Changing a nanobody against a DUF4250 domain-containing protein

The target is a DUF4250 domain-containing protein: MMDLSNVRNFDSVILLGIVNEKLRLECDSLDELISTYEMDIEHLVGKLDVLGYQYDPLTNQFKAYAR

The starting nanobody is: EVQLVESGGGLVQAGGSLRLSCAASGSTSNLLLVGWYRQAPGKQRVVVASISDDGRTNYSNSVKGRFTISRDNAKNTVYLQMNSLKPEDTAVYYCWLLLRTGGFYWGQGTQVTVSS

Predicted complex (target, then binder):
């Protein structure tokens, strides 16, 4: 549906919202998300880390982190 | 920090097999996910396979049934067994690793060339 394979083209806040929605509704894990949408994991994790978010496997969401 | 070294690439005829290894050194106690990318000349790198710290695996559709990812925790090594190789599998294969703390690491890659 939406082309997530080119992560660099997304605004980081918009990307966070899209990715967390997919993790909530469609994918049970980060690796499922990556394989399903053919995403570049390094760029995804890096871009959201700059925004101050990291993947939390307990909630299956990217969460704001302290520090 | 983690250092990753890939090995096992080479030239193989179509229909053949190769086994790639990725040796990790450094602090891997917080491992979340480890896997493989590949990048053919002039193309974007793509995910091939991944394995989580609890052993769950995922594969791209192009390699399902032909490739198998596995781990040997005692050796801190990840393997990619590649069977039924095709010319379109020709690429540089990169191992990558993601820690729970957000740390992401990748190696320099190993060339796989499949001749017809």
């Amino acid at each position: 549906m939406m082309d997530l394979s080119n992560v660099r083209n997304f605004d980081s806040v918009i990307l966070l919202g899209i990715v967390n929605e997919k993790l909530r509704l469609e994918c049970d894990s980060l690796d499922e998300l990556i394989s399903t949408y053919e995403m570049d994991i390094e760029h995804l994790v890096g871009k959201l880390d700059v925004l101050g978010y990291q993947y939390d496997p307990l909630t299956n969401q990217f969460k704001a982190y302290a520090r | 920090e983690v250092q990753l070294v890939e090995s096992g690439g080479g030239l193989v005829q179509a229909g053949g097999s190769l086994r790639l290894s990725c040796a990790a050194s450094g602090s891997t106690s917080n491992l979340l996910l480890v896997g493989w990318y590949r990048q053919a000349p002039g193309k974007q790198r793509v995910v091939v396979a991944s394995i989580s710290d609890d052993g769950r695996t995922n594969y791209s559709n192009s390699v399902k049934g032909r490739f198998t990812i596995s781990r040997d925790n005692a050796k801190n090594t990840v393997y990619l067994q590649m069977n039924s190789l095709k010319p379109e599998d020709t690429a540089v294969y990169y191992c990558w690793l993601l820690l729970r703390t957000g740390g992401f690491y990748w190696g320099q890659g190993t060339q796989v060339t499949v001749s017809s």

All structures here are computed, and the effects on binding are predictions that no experiment has checked.

Changing the nanobody's asparagine 58 to alanine (CDR2, numbered sequentially along the chain) gives a variant that scores below the starting design, our initial reference. Neither has a reliable placement on the target, so contacts cannot explain the drop.

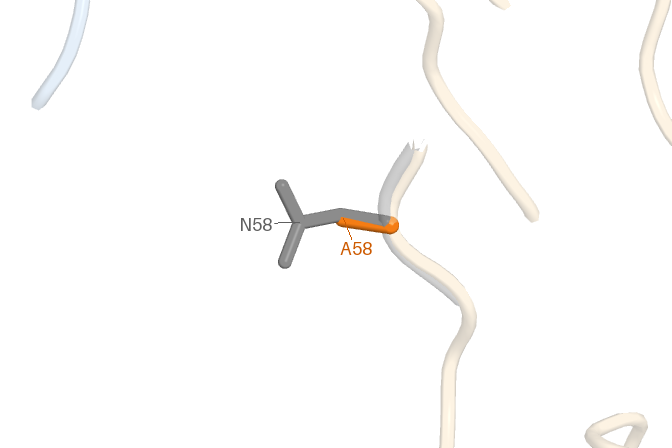
Asparagine 58 to alanine, with the earlier binder overlaid on the new pose: old side chains are gray, new ones orange and target residues blue, though none is near enough to appear here. Only one of the repeated predictions is pictured each time, with dashes for its possible hydrogen bonds; the description keeps to bonds found in a majority of the models.

Tryptophan 96 to phenylalanine, in CDR3, also scores below the reference. The aromatic side chain shrinks, and the binding mode stays uncertain.

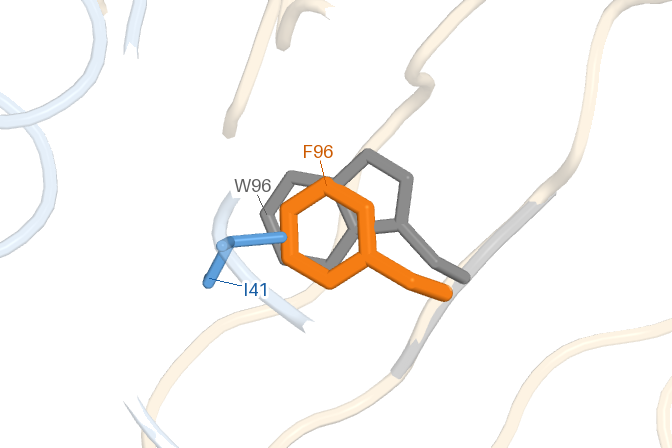
Tryptophan 96 to phenylalanine, with target Ile41.

With leucine 32 to phenylalanine, in CDR1, the design scores below the reference. A bulkier hydrophobic group does not settle where the nanobody sits.

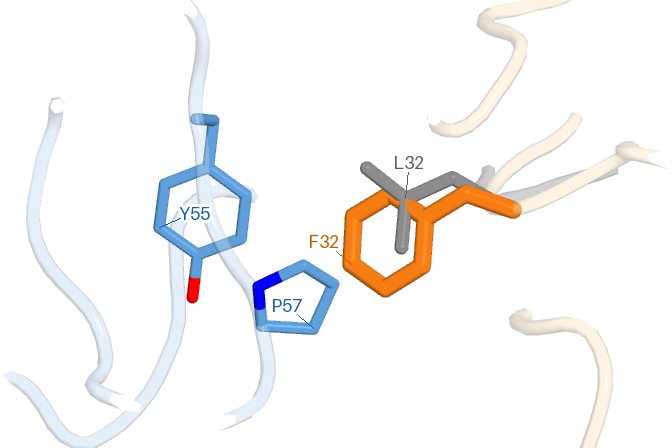
Leucine 32 to phenylalanine, with target Tyr55 and Pro57.

Asparagine 58 to arginine scores below the reference too. It adds length and positive charge, but leaves no dependable contacts to interpret.

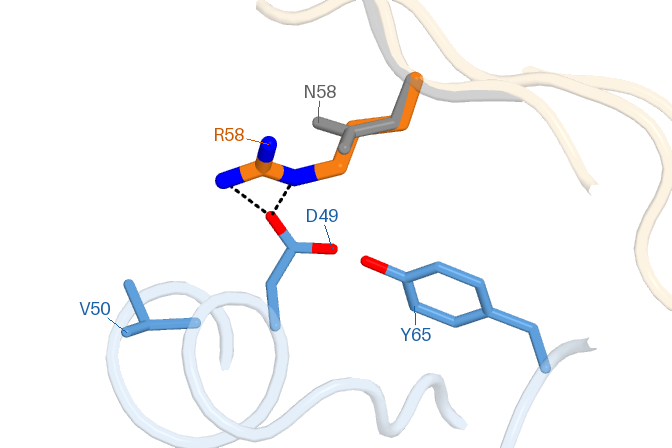
Asparagine 58 to arginine, with target Asp49, Val50 and Tyr65 and the earlier binder overlaid on the new pose.

A variant combining asparagine 58 to tyrosine with threonine 101 to leucine, in CDR3, scores below the reference. Its placement is unresolved, and the two effects cannot be separated.

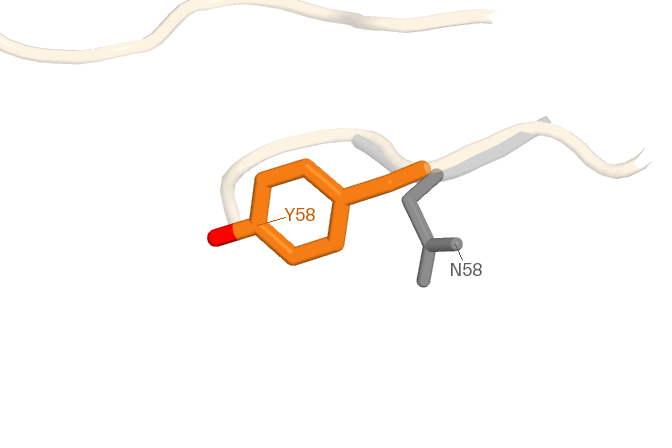
Asparagine 58 to tyrosine, with the earlier binder overlaid on the new pose.

Changing leucine 98 to glutamate, in CDR3, scores below the reference. An acid replaces a hydrophobic side chain, again with no trustworthy complex to explain the result.

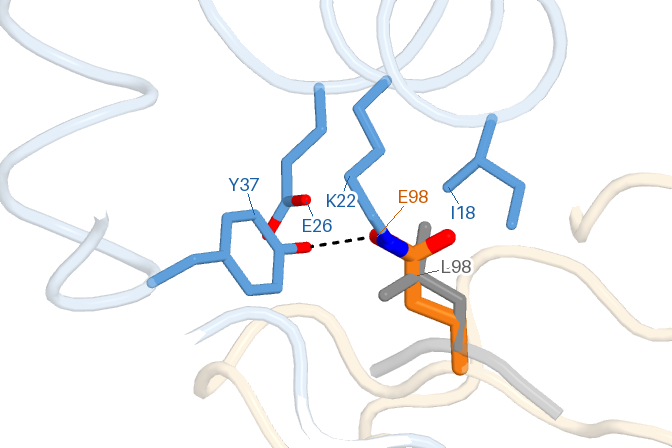
Leucine 98 to glutamate, with target Ile18, Lys22, Glu26 and Tyr37 and the earlier binder overlaid on the new pose.

Glycine 102 to asparagine, in CDR3, scores above the starting design and becomes the reference. The nanobody now has a well-defined pose, with Asn102 lying against target Val45, Asp49 and Gln54 and hydrogen bonding to Asp49 and the backbone of Tyr53. An amide side chain can both donate and accept hydrogen bonds, so it probably gives the loop an anchor that glycine cannot supply.

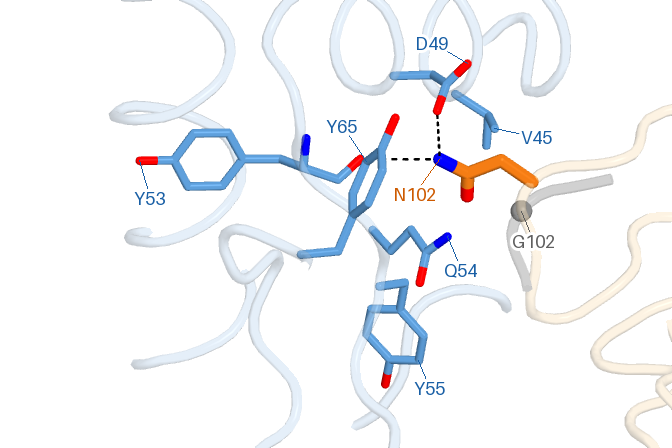
Glycine 102 to asparagine, with target residues including Val45, Asp49, Tyr53 and Gln54.

Asparagine 58 to glutamine scores far below this new reference. Asn58 hydrogen bonds to target Asp31 and rests against Asp31 and Glu32, whereas the variant cannot be placed reliably. Glutamine carries the same amide one carbon farther out, which suggests that reach matters along this target helix.

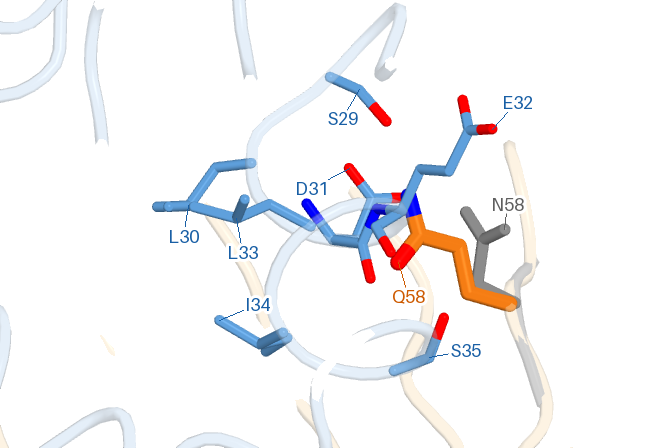
Asparagine 58 to glutamine, overlaid on the earlier pose, with target Ser29 through Ser35.

Changing leucine 32 to aspartate also scores far below the reference. Leu32 sits against target Tyr55 and Pro57, and with aspartate the pose becomes uncertain. A short, charged side chain is probably costly to bury against those two rings.

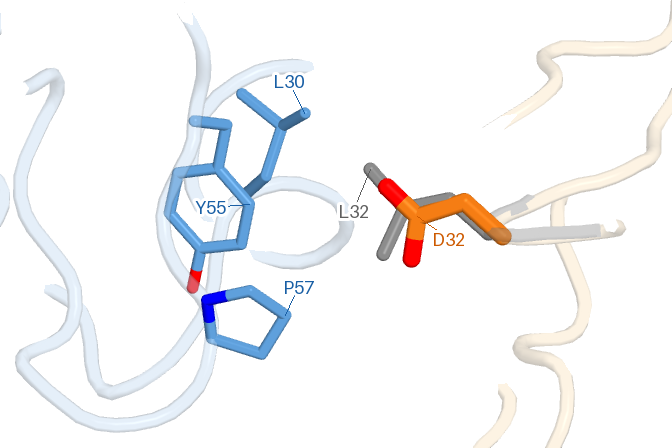
Leucine 32 to aspartate, overlaid on the earlier pose, with target Leu30, Tyr55 and Pro57.

Phenylalanine 104 to serine, in CDR3, scores about level with the reference and is not kept. Phe104 contacts target Ile41 and Glu42, while Ser104 hydrogen bonds to target Asp31 through both backbone and side chain. The nanobody docks differently, so the tie does not show that the ring is dispensable in the reference pose.

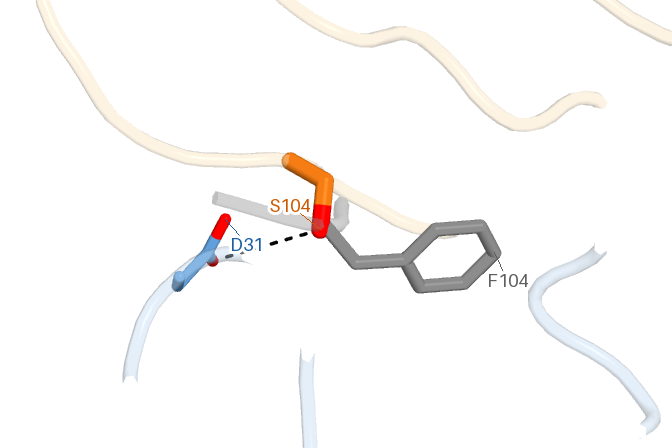
Phenylalanine 104 to serine, with target Asp31 and the earlier binder overlaid on the new pose.

With asparagine 30 to glycine, in CDR1, the variant scores above the reference and replaces it. Neither residue contacts the target consistently. Elsewhere, nanobody Tyr37 loses its hydrogen bond to the backbone of target Glu42, and nanobody Asn58 and Trp96 lose contact with target Glu32 and Ile34, respectively. These losses do not explain the gain, though glycine may let the loop adopt a less strained shape.

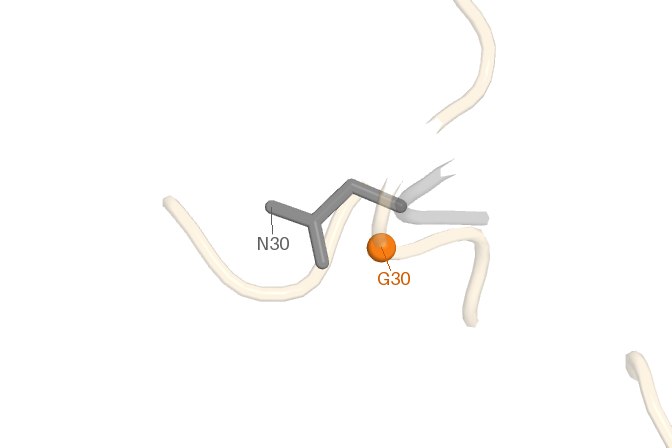
Asparagine 30 to glycine, with no target residue near enough to show.

Leucine 33 to phenylalanine, in CDR1, scores far below the reference. Leu33 lies against target Leu30 and Asp31, but the variant has no dependable pose. The larger ring may be hard to accommodate in this version of the nanobody.

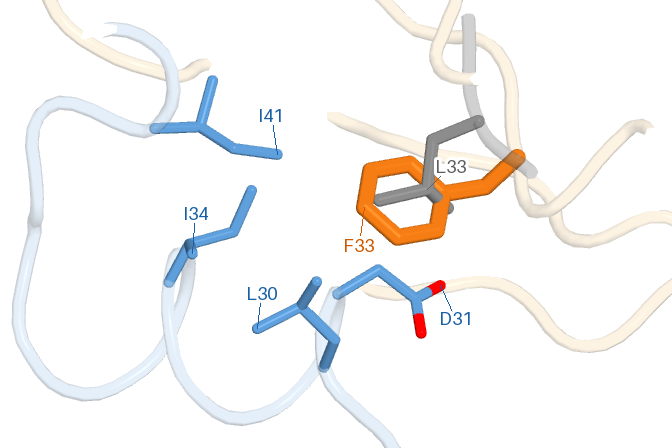
Leucine 33 to phenylalanine, with target Leu30, Asp31, Ile34 and Ile41.

Together, valine 34 to isoleucine in CDR1 and glycine 103 to arginine in CDR3 score above the reference, and both are carried forward. Neither position has a persistent target contact before or after. The benefit may be indirect, and it cannot be assigned to either change alone.

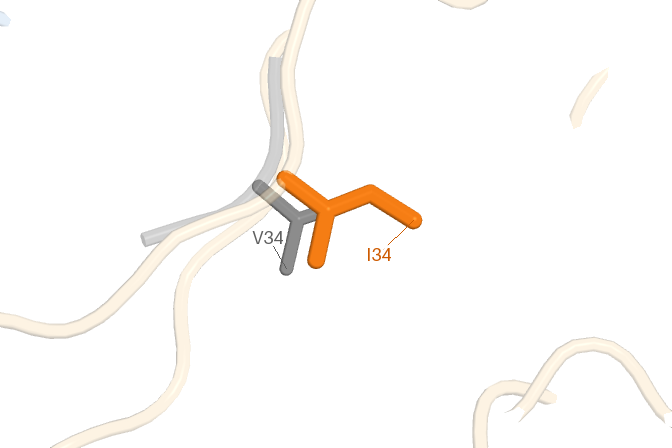
Valine 34 to isoleucine, with no target residue near enough to show.

Changing asparagine 102 to glycine, the starting residue, scores far below the reference. The hydrogen bonds to target Asp49 and Tyr53 disappear, and Gly102 only grazes target Val45. Nanobody Asn58 regains contact with target Glu32, and the backbone of nanobody Thr101 hydrogen bonds to target Gln54, but these do not compensate. This supports reading Asn102 as an anchor.

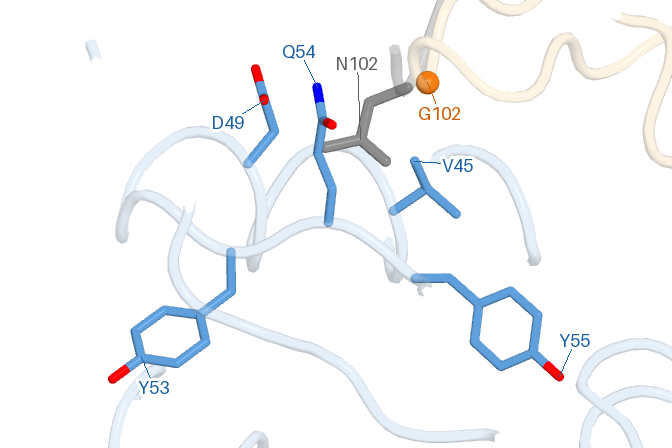
Asparagine 102 to glycine, with target Val45, Asp49, Tyr53, Gln54 and Tyr55.

Leucine 33 to phenylalanine, tried on the current reference, scores above it and is kept. Phe33 retains leucine's contacts with target Leu30 and Asp31 and also reaches Tyr55. Nanobody Ser50 now touches and hydrogen bonds to target Asp31, and nanobody Asn58 gains a hydrogen bond to that residue's backbone.

The ring therefore cannot simply be too large for the site. Only the nanobody's Ile34 and Arg103 distinguish this variant from the earlier Phe33 variant, so one or both presumably help the ring fit. A change's effect can reverse when residues outside the interface change.

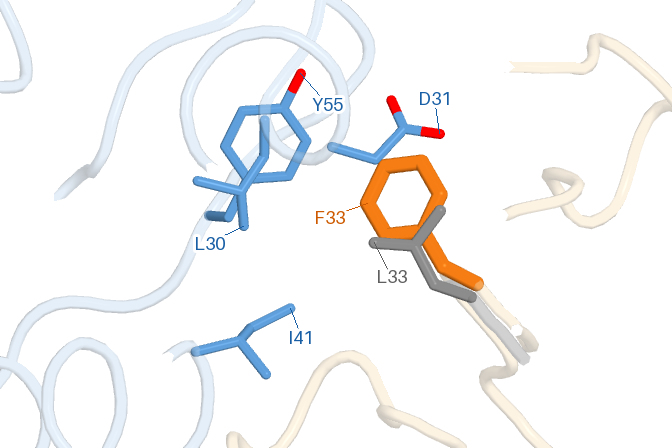
Leucine 33 to phenylalanine, with target Leu30, Asp31, Ile41 and Tyr55.

The variant with phenylalanine 104 to glutamine scores far below the reference. Gln104 still touches target Glu42 and adds a hydrogen bond to its backbone, but both it and nanobody Leu98 lose target Ile41. Nanobody Trp106 picks up Ile41, and nanobody Val47 meets target Ser35, without making up the difference. In this pose, covering Ile41 with the ring seems worth more than a hydrogen bond; serine may have escaped that cost by docking differently.

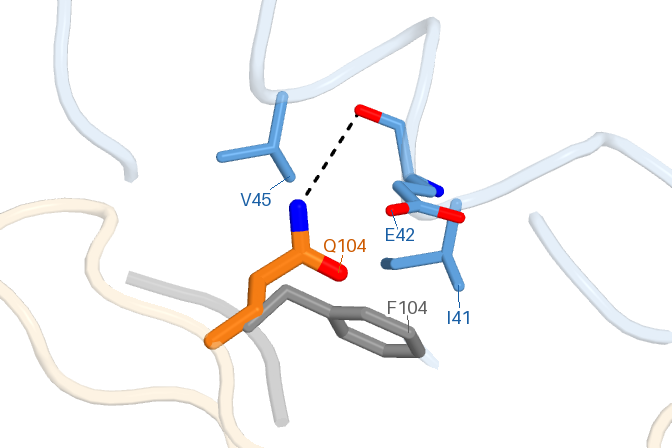
Phenylalanine 104 to glutamine, with target Ile41, Glu42 and Val45.

Pairing phenylalanine 33 to alanine with asparagine 58 to glycine scores far below the reference. In the reference, Phe33 covers target Leu30, Asp31 and Tyr55, while Asn58 touches target Asp31 and Glu32 and hydrogen bonds to Ser35 and the Asp31 backbone. Trimming both leaves no reliable pose, plausibly because those contacts go, though each change's share is unknown.

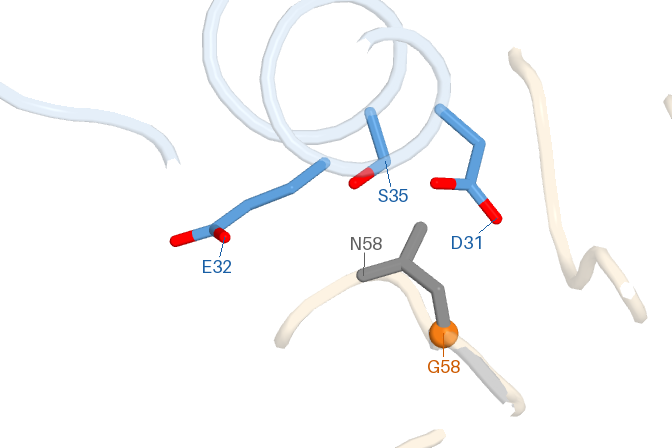
Asparagine 58 to glycine, overlaid on the earlier pose, with target Asp31, Glu32 and Ser35.

The best design overall carries asparagine 30 to glycine, leucine 33 to phenylalanine, valine 34 to isoleucine, glycine 102 to asparagine and glycine 103 to arginine. It scores far above the start and has a confidently predicted interface.

Its sequence is: EVQLVESGGGLVQAGGSLRLSCAASGSTSGLLFIGWYRQAPGKQRVVVASISDDGRTNYSNSVKGRFTISRDNAKNTVYLQMNSLKPEDTAVYYCWLLLRTNRFYWGQGTQVTVSS

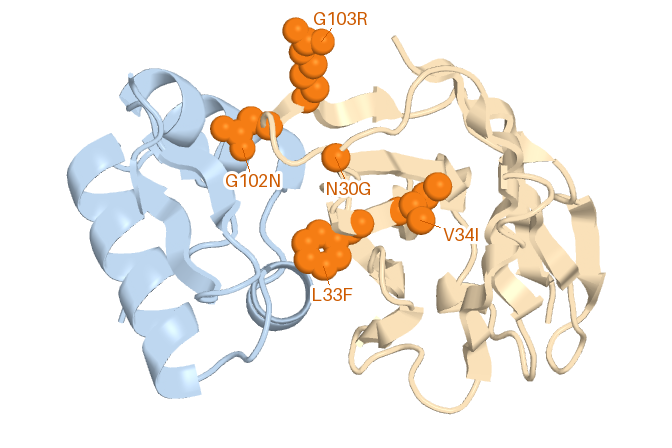
The whole final complex, with the target pale blue, the nanobody pale orange and side chains that differ from the start as orange spheres.

For this target, the predictions favor short amides at two nanobody positions: Asn102, bonding to target Asp49 and the Tyr53 backbone, and Asn58, bonding to target Asp31 and Ser35. They also favor hydrophobic side chains in two groups. Nanobody Leu32 and Phe33 together cover target Leu30, Tyr55 and Pro57, while nanobody Trp96, Leu98 and Phe104 gather around target Ile41. Phe33 is favored only once the nanobody has the Ile34 and Arg103 pair, which, like Gly30, helps without lasting target contact.

Basic residues complement the target's acids in the model, with nanobody Arg45 forming salt bridges to Asp40 and Glu42, and nanobody Arg56 to Asp31, although no variant tests either arginine. The predictions argue against an acid at nanobody position 32, a longer amide at 58, glycine at 102, glutamine at 104, and stripping the side chains from 33 and 58 together.